Target, an RNA-binding S4 domain-containing protein from Alphaproteobacteria: MRLDKWLWHARFFKTRSLATRYIEKSRCRIDGRVVDKAHATVAPGMVLTFALGPKVRVVRVVALGERRGPAPEARSLYEEIEPR

Starting nanobody (VHH): QVQLVESGGGLVQAGGSLRLSCAASGSLSSNYFIGWYRQAPGKQRELVAVIFSDGDTLYADSVEGRSTISSDNAKNTVYLQLSSLKPEDTAVYYCNALDFPGGSGRNVELYWGQGTQVTVSS

Backbone model:
Amino acid sequence: MRLDKWLWHARFFKTRSLATRYIEKSRCRIDGRVVDKAHATVAPGMVLTFALGPKVRVVRVVALGERRGPAPEARSLYEEIEPR
Amino acid sequence: QVQLVESGGGLVQAGGSLRLSCAASGSLSSNYFIGWYRQAPGKQRELVAVIFSDGDTLYADSVEGRSTISSDNAKNTVYLQLSSLKPEDTAVYYCNALDFPGGSGRNVELYWGQGTQVTVSS
């Protein structure tokens, strides 16, 4: 799945265009490596790092999702990589 | 196996500065990042700043303009310089490393330090 579409499915961005513009600023990383192409492939198990509003987010992709669903469904698409 | 040890915490007056150190022992791959987190009493742990193995950095808004993350590769140490400290910066500060030895998130290795206390008095 395209990175811009997945970020939109997961509700990190309100619109797909916002996700695209963010990715093109080279401030998003997949598995630690810089990504600047909105069509970069996202798959389950990949780790994304990005700044969103006031926070820096580190998330693992759990699922791609069939649609941009409501917030509870969107939260099921990823897990935060946080200390235990 | 990598171990992380934080140091440099302590008691400081509001408006003061501290430099936190995160010393890494062992071997990180060529693809990793080291982050500083903090956790204030009764609050969730939050990511403060990150430095990547290529030298790029990211900051949370709460510390942007008041912090600098840097590395000394010769010493395998990452620093977090905090300035213009406020009482709300009081927290335990932890360093964390995510290492991608196979170039994939499936094999990501996570390492945590034990934390260093920062206390800012008014």

The site ran across the target's strands and adjoining loops, with a charged edge (Arg27, Arg29, Asp31, Arg33) beside a largely nonpolar patch (Val47, Thr49, Val56, Val58, Ile81, Pro83). The nanobody's CDR2 faced the target's Arg27 and Arg29, while CDR3 reached from Asp31 to Ile81. All structures and binding effects here were predicted by computation, and none was measured. Numbering is sequential along each chain, and residues belong to the binder unless marked as the target's.

The first candidate made the substitution Phe33→Gln in CDR1, where the ring had rested against target Val58. It ranked better and became the incumbent. The glutamine hydrogen-bonded to target Thr49, suggesting that a polar partner for that hydroxyl was worth more than the ring's nonpolar contact.

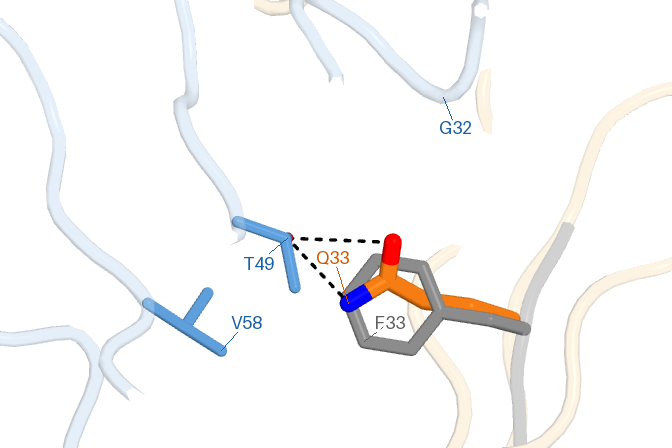
Phe33→Gln near target Thr49 and Val58, with the old side chain gray, the new one orange and target residues blue. Each close-up shows one of several predicted models, with close polar atoms joined by dashes; the description keeps to bonds found in a majority of the models.

Next came Ile34→Val in CDR1 with Ser104→Thr, Val108→Leu and Glu109→Leu in CDR3. Ser104 had grazed target Asp31, Val108 had grazed target Val47 and Arg60, and the others had no steady contact. Predicted affinity rose, and all four were kept. Thr104 now also brushed target Arg33, and Leu108 target Ile81, but such faint contacts hardly explain the gain.

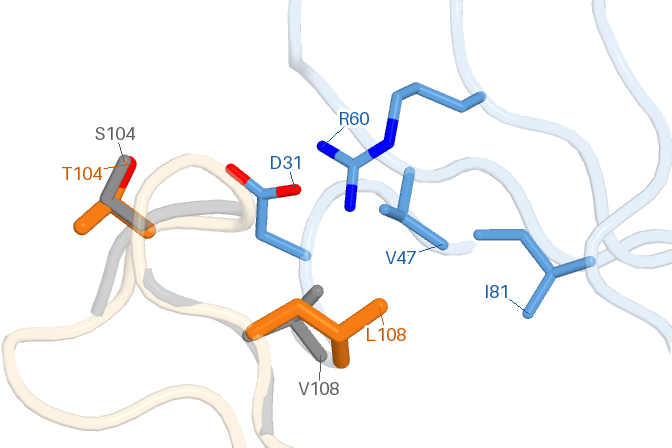
Val108→Leu and Ser104→Thr with target Asp31, Val47, Arg60 and Ile81.

Leu28→Phe changed a CDR1 residue that lay clear of the target. The candidate ranked about level and was not adopted. Phenylalanine found no partner either.

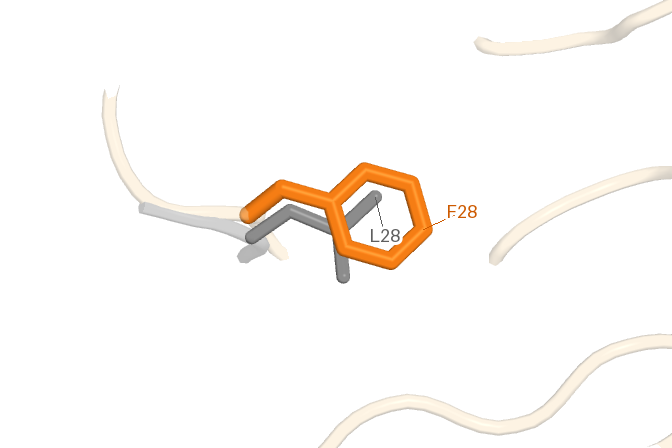
Leu28→Phe, with no target residue near enough to draw.

Leu58→Thr in CDR2 was combined with Phe100→Leu, Gly103→Leu and Arg106→Lys in CDR3. Leu58 had lain against target Arg27, Phe50 and Val56, and Phe100 against target Asp31, Gly32 and Val47. Gly103's backbone had bonded to target Arg33, while Arg106 skimmed target Gly45. This was a far poorer predicted binder. Thr58 kept only target Val56, Leu100 lost target Gly32, and Leu103 traded the hydrogen bond for packing. Shrinking the side chains at 58 and 100 probably contributed.

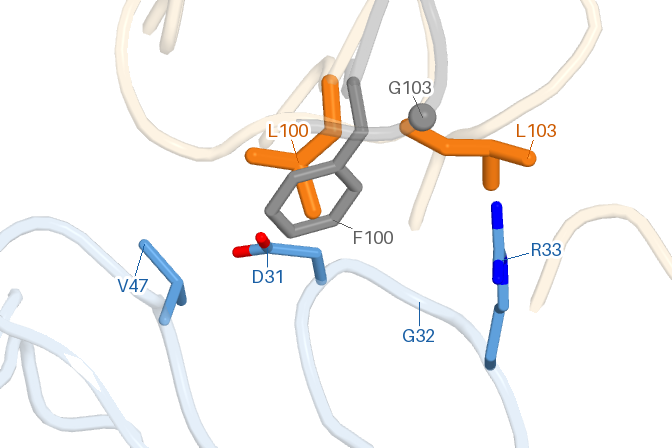
Phe100→Leu and Gly103→Leu with target Asp31, Gly32, Arg33 and Val47.

Another candidate carried Asn31→Leu, Leu58→Asp and Tyr59→Arg. Besides Leu58's packing, this involved Asn31's hydrogen bond to the backbone of target Asp31 and Tyr59's light touch on target Val56. It ranked much lower. Leu31 met target Arg33 but could not supply the bond, and Asp58 lost target Arg27 and Phe50. Either loss could have mattered.

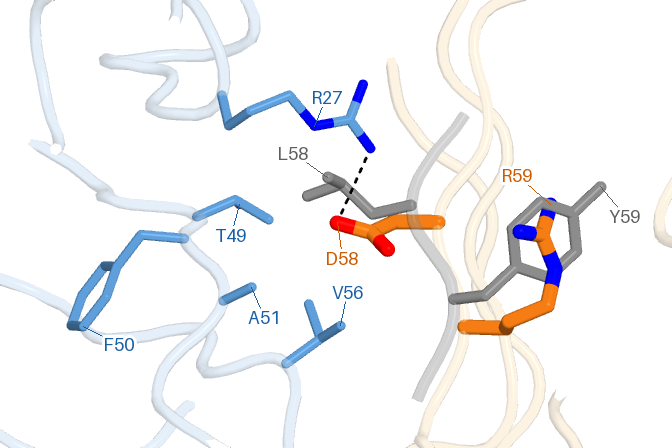
Leu58→Asp and Tyr59→Arg with target Arg27, Phe50 and Val56.

Val50→Asp altered a CDR2 residue that just reached target Val56. Predicted affinity fell. The aspartate sat loosely by target Thr49, Val56 and Val58, where a charge would likely shed water without gaining a countercharge.

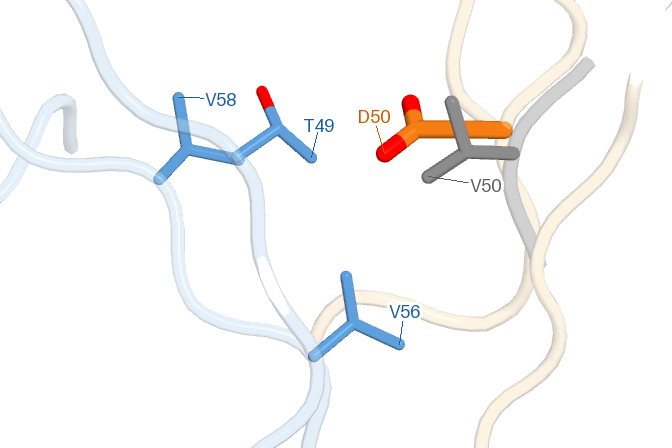
Val50→Asp with target Thr49, Val56 and Val58.

Gln33→Leu, at the residue bonded to target Thr49, came with the reversions Thr104→Ser and Leu108→Val at two lightly engaged positions. The result was inferior by the score. Leu33 merely brushed the threonine, and a new backbone bond from Arg106 to target Gly45 did not compensate. This fits a preference for a polar group at 33, though the reversions may share responsibility.

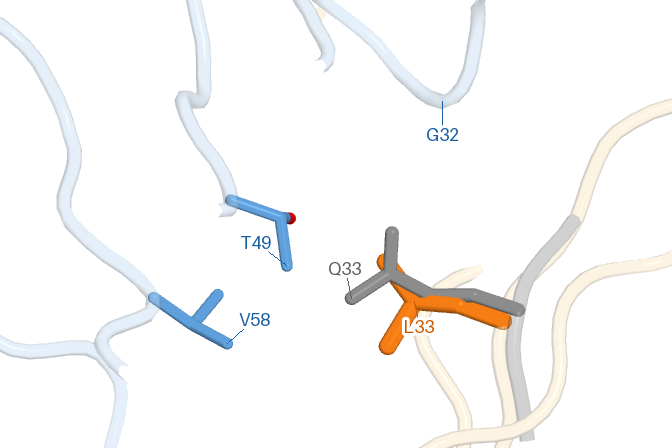
Gln33→Leu with target Gly32, Thr49 and Val58.

Asp56→Leu, Phe100→Tyr, Gly103→Leu and Gly105→Met were then tried together. Asp56 had formed a salt bridge with target Arg29, Phe100 had covered target Asp31, Gly32 and Val47, and the glycine backbones had bonded to target Arg33 (from 103) and Asp31 and Arg60 (from 105). The candidate ranked worse. Tyr100 preserved the ring's contacts and Met105 reached target Met46, but the bridge and those backbone bonds disappeared. Bulk may have hindered the loop's close approach.

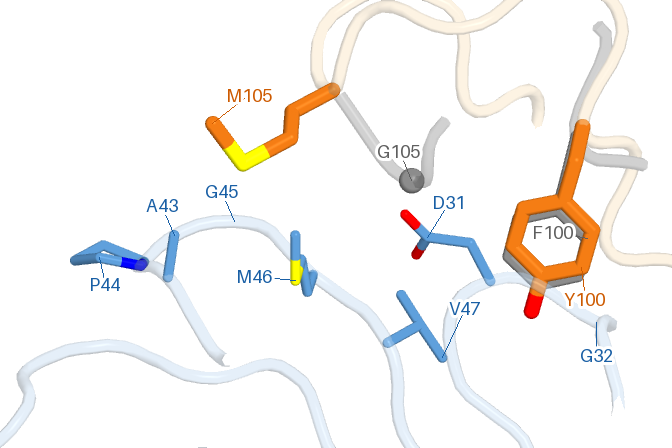
Phe100→Tyr and Gly105→Met with target Asp31, Gly32, Met46 and Val47.

Asp56→Glu, alone, lengthened that same partner of target Arg29. Predicted affinity was essentially unchanged, and the incumbent stayed. Glutamate only grazed the arginine, so this bridge seemed dispensable, perhaps because Asp54 also paired with it.

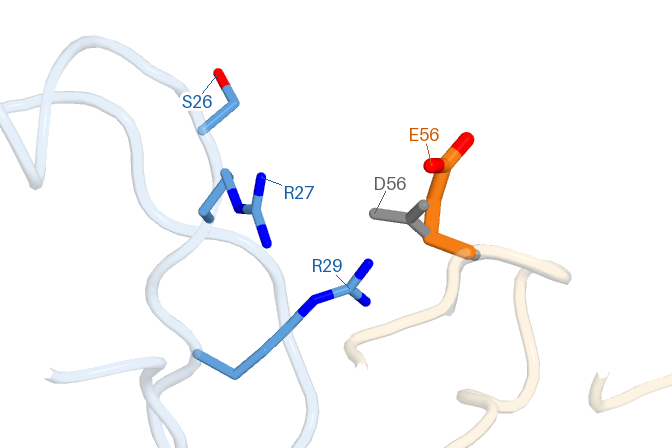
Asp56→Glu with target Ser26, Arg27 and Arg29.

Leu58→Trp replaced the residue lying on target Arg27, Phe50 and Val56, alongside Thr104→Arg and Arg106→Ser at the fringe of the interface. It ranked lower. Tryptophan did spread onto target Cys28, Arg29 and Thr49, so broader contact was no guarantee of improvement. The ring may have been too bulky, or Arg104 unwelcome near target Arg33.

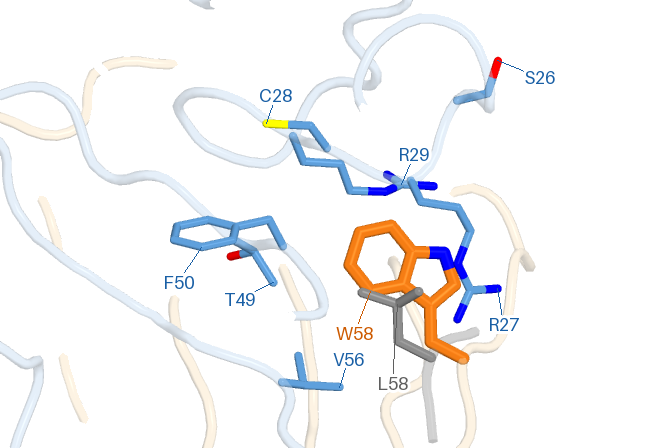
Leu58→Trp with target Arg27, Cys28, Arg29, Thr49, Phe50 and Val56.

The following candidate combined Asp54→Glu, Phe100→Leu, Gly103→Ser and Gly105→Gln, changing a salt bridge partner of target Arg29, the ring over target Gly32 and both backbone-bonded glycines. Predicted affinity fell sharply. Glu54 kept the bridge, but Leu100 again lost target Gly32 and the bonds from 103 and 105 vanished, pointing to CDR3 as the likelier cause.

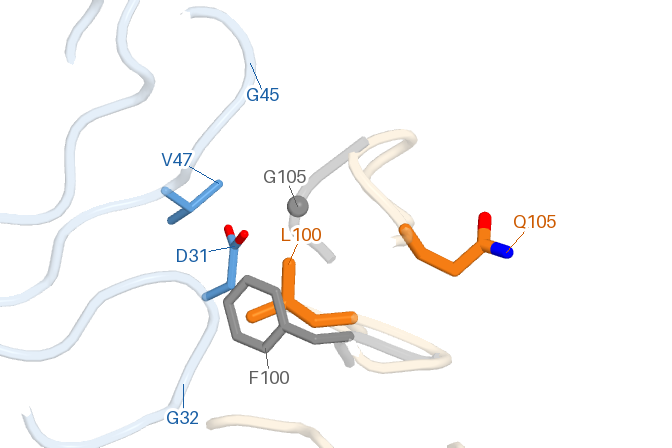
Phe100→Leu and Gly105→Gln with target Asp31, Gly32, Gly45 and Val47.

Leu58→Tyr, Phe100→Trp and Gly103→Arg revisited the residues contacting target Arg27 and Val56, Asp31 and Val47, and Arg33, respectively. This candidate was superior by the score and became the incumbent. Tyr58 hydrogen-bonded to the backbone of target Arg27 while resting on target Thr49 and Val56. Trp100 kept the earlier packing and bonded to target Asp31, and framework Trp112 gained target Ile81 and Glu82. Arg103 made no steady contact, and Gly105 lost its bond to target Arg60. Rings that both pack and donate a hydrogen bond plausibly drove the gain, although neither was tested alone.

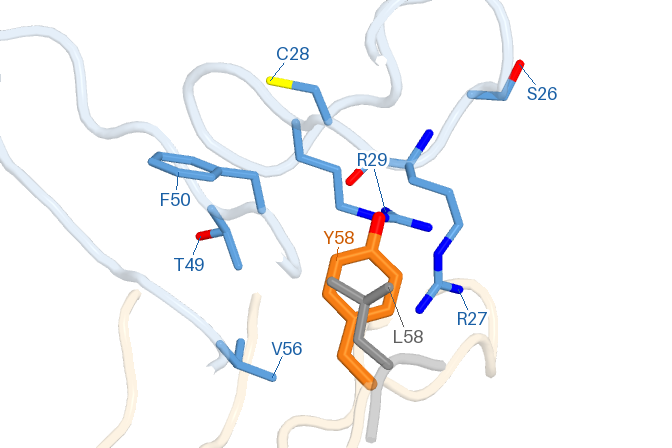
Leu58→Tyr with target Arg27, Thr49, Phe50 and Val56.

In CDR3, Leu98→Phe, Trp100→Met and Leu110→Ile changed both leucines touching target Ile81 and the ring bonded to target Asp31. The candidate was a poorer predicted binder, and its pose shifted. Phe98 left target Val47 for Val58 and Pro83, Met100 lost the hydrogen bond, and Ile110 loosened. The shift also brought Arg103 close to target Arg33, a likely repulsion.

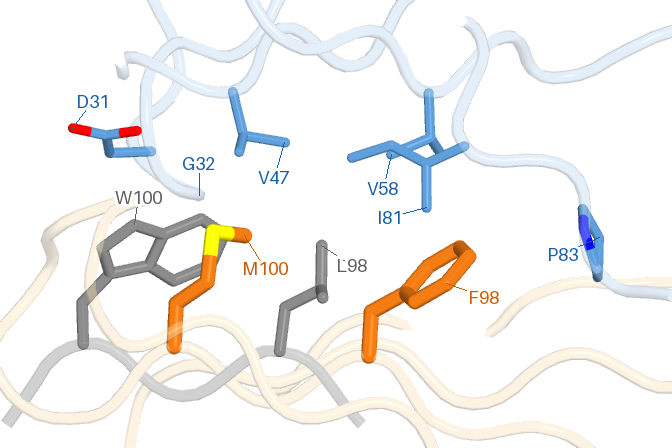
Trp100→Met and Leu98→Phe with target Asp31, Val47, Val58 and Ile81.

Asp54→Ser and Asp56→Glu altered both partners of target Arg29, together with Tyr59→Asp near target Val56 and Leu110→Phe on target Ile81. This ranked far worse. In a shifted pose, both salt bridges were gone, Phe110 moved to target Pro83, and Gln33 lost target Thr49. Since Glu56 alone had been tolerated, leaving the arginine without any acidic partner is one plausible cause.

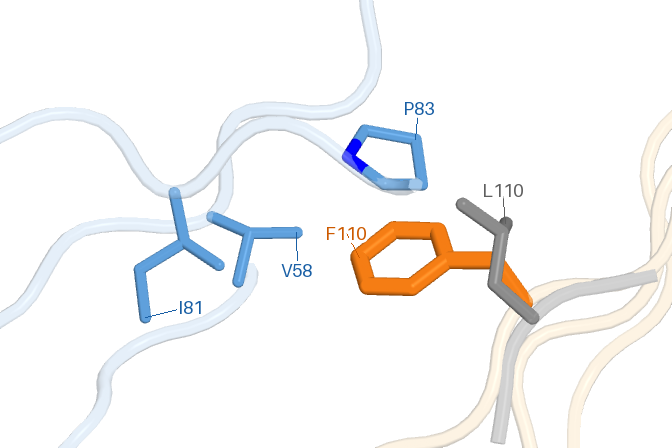
Leu110→Phe with target Val58, Ile81 and Pro83, the old binder laid onto the new pose.

Then came Phe52→Glu, Asp54→Glu, Trp100→Arg and Leu108→Gln. Phe52 had rested on target Arg29 and Thr49, Asp54 had paired with that arginine, Trp100 had bonded to target Asp31, and Leu108 had skimmed target Val47. Predicted affinity dropped steeply. No reliable pose emerged, so contacts cannot explain it, though swapping two interface rings for charges probably removed important packing.

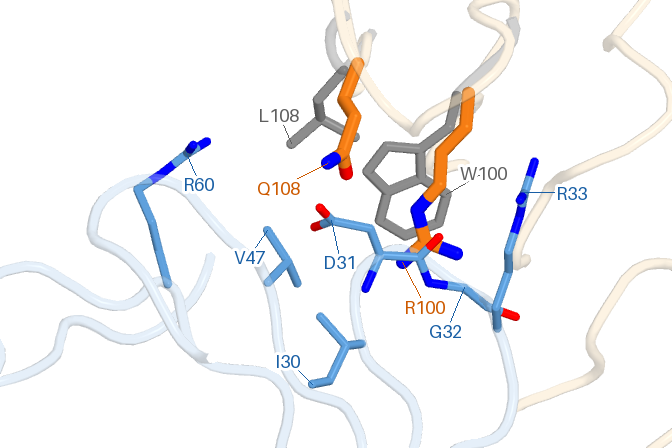
Trp100→Arg and Leu108→Gln with target Asp31, Val47 and Arg60, the variant laid onto the earlier design's pose.

Phe52→Tyr, Tyr58→Pro, Leu98→Phe and Leu108→Glu changed the rings flanking target Thr49 and two leucines near target Val47. The candidate ranked far lower. Tyr52 gained a hydrogen bond to target Thr49 and Glu108 a salt bridge with target Arg60, but Pro58 retained only a faint touch on target Val56, and Gln33 and Trp100 lost their hydrogen bonds. Proline may also have distorted CDR2.

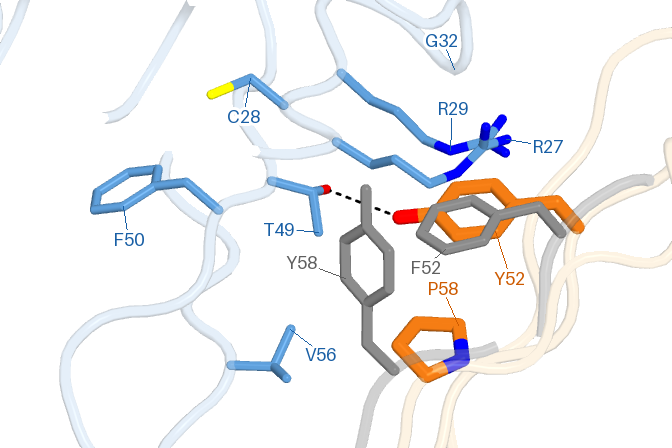
Tyr58→Pro and Phe52→Tyr with target Arg27, Arg29, Thr49 and Val56.

Leu98→Asp changed only the residue nestled against target Val47 and Ile81. It was far inferior by the score. The complex could not be modelled with confidence, but burying a carboxylate against those nonpolar side chains would be expected to be costly.

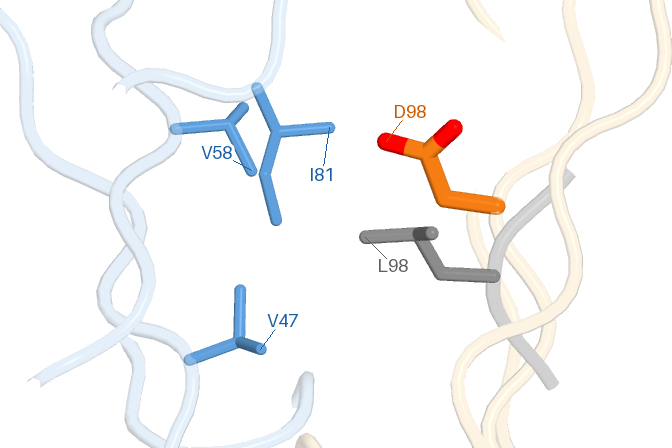
Leu98→Asp with target Val47, Val58 and Ile81.

The best design overall carried Phe33→Gln, Ile34→Val, Leu58→Tyr, Phe100→Trp, Gly103→Arg, Ser104→Thr, Val108→Leu and Glu109→Leu. It ranked far better than the start and had a confidently predicted interface.

Final nanobody: QVQLVESGGGLVQAGGSLRLSCAASGSLSSNYQVGWYRQAPGKQRELVAVIFSDGDTYYADSVEGRSTISSDNAKNTVYLQLSSLKPEDTAVYYCNALDWPGRTGRNLLLYWGQGTQVTVSS

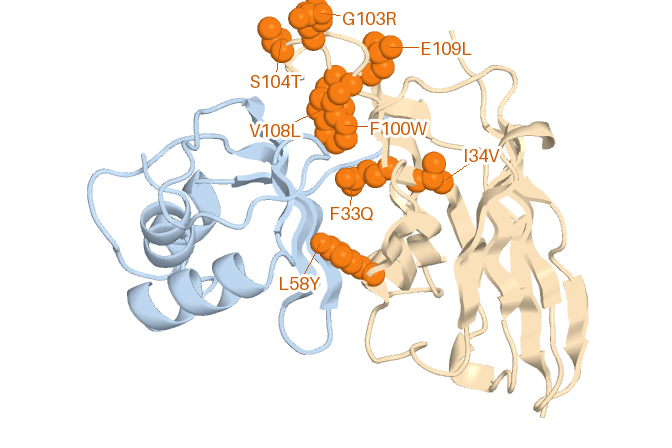
The final complex, target pale blue and binder pale orange, with side chains that differ from the start as orange spheres.

Against this target, the predictions favored a nonpolar core with well-placed hydrogen bonds. The clearest preferences, from single substitutions, were glutamine at 33 for target Thr49 and no aspartate at 50 or 98. Leu98 and Leu110 covered target Ile81, with framework Arg45, Leu47, Asp61 and Trp112 extending the interface to target Pro54, Val56 and Pro83.

Combined substitutions pointed, less firmly, to tyrosine at 58 for target Arg27 and Val56, tryptophan at 100 for target Asp31 and Val47, a ring at 52, and an acid at 54 for target Arg29, with more latitude at 56. They also favored keeping Asn31 and Gly105. The changes to avoid, by these predictions, were small residues at 58, nonaromatic ones at 100, loss of both salt bridges, and charges facing the target's nonpolar patch.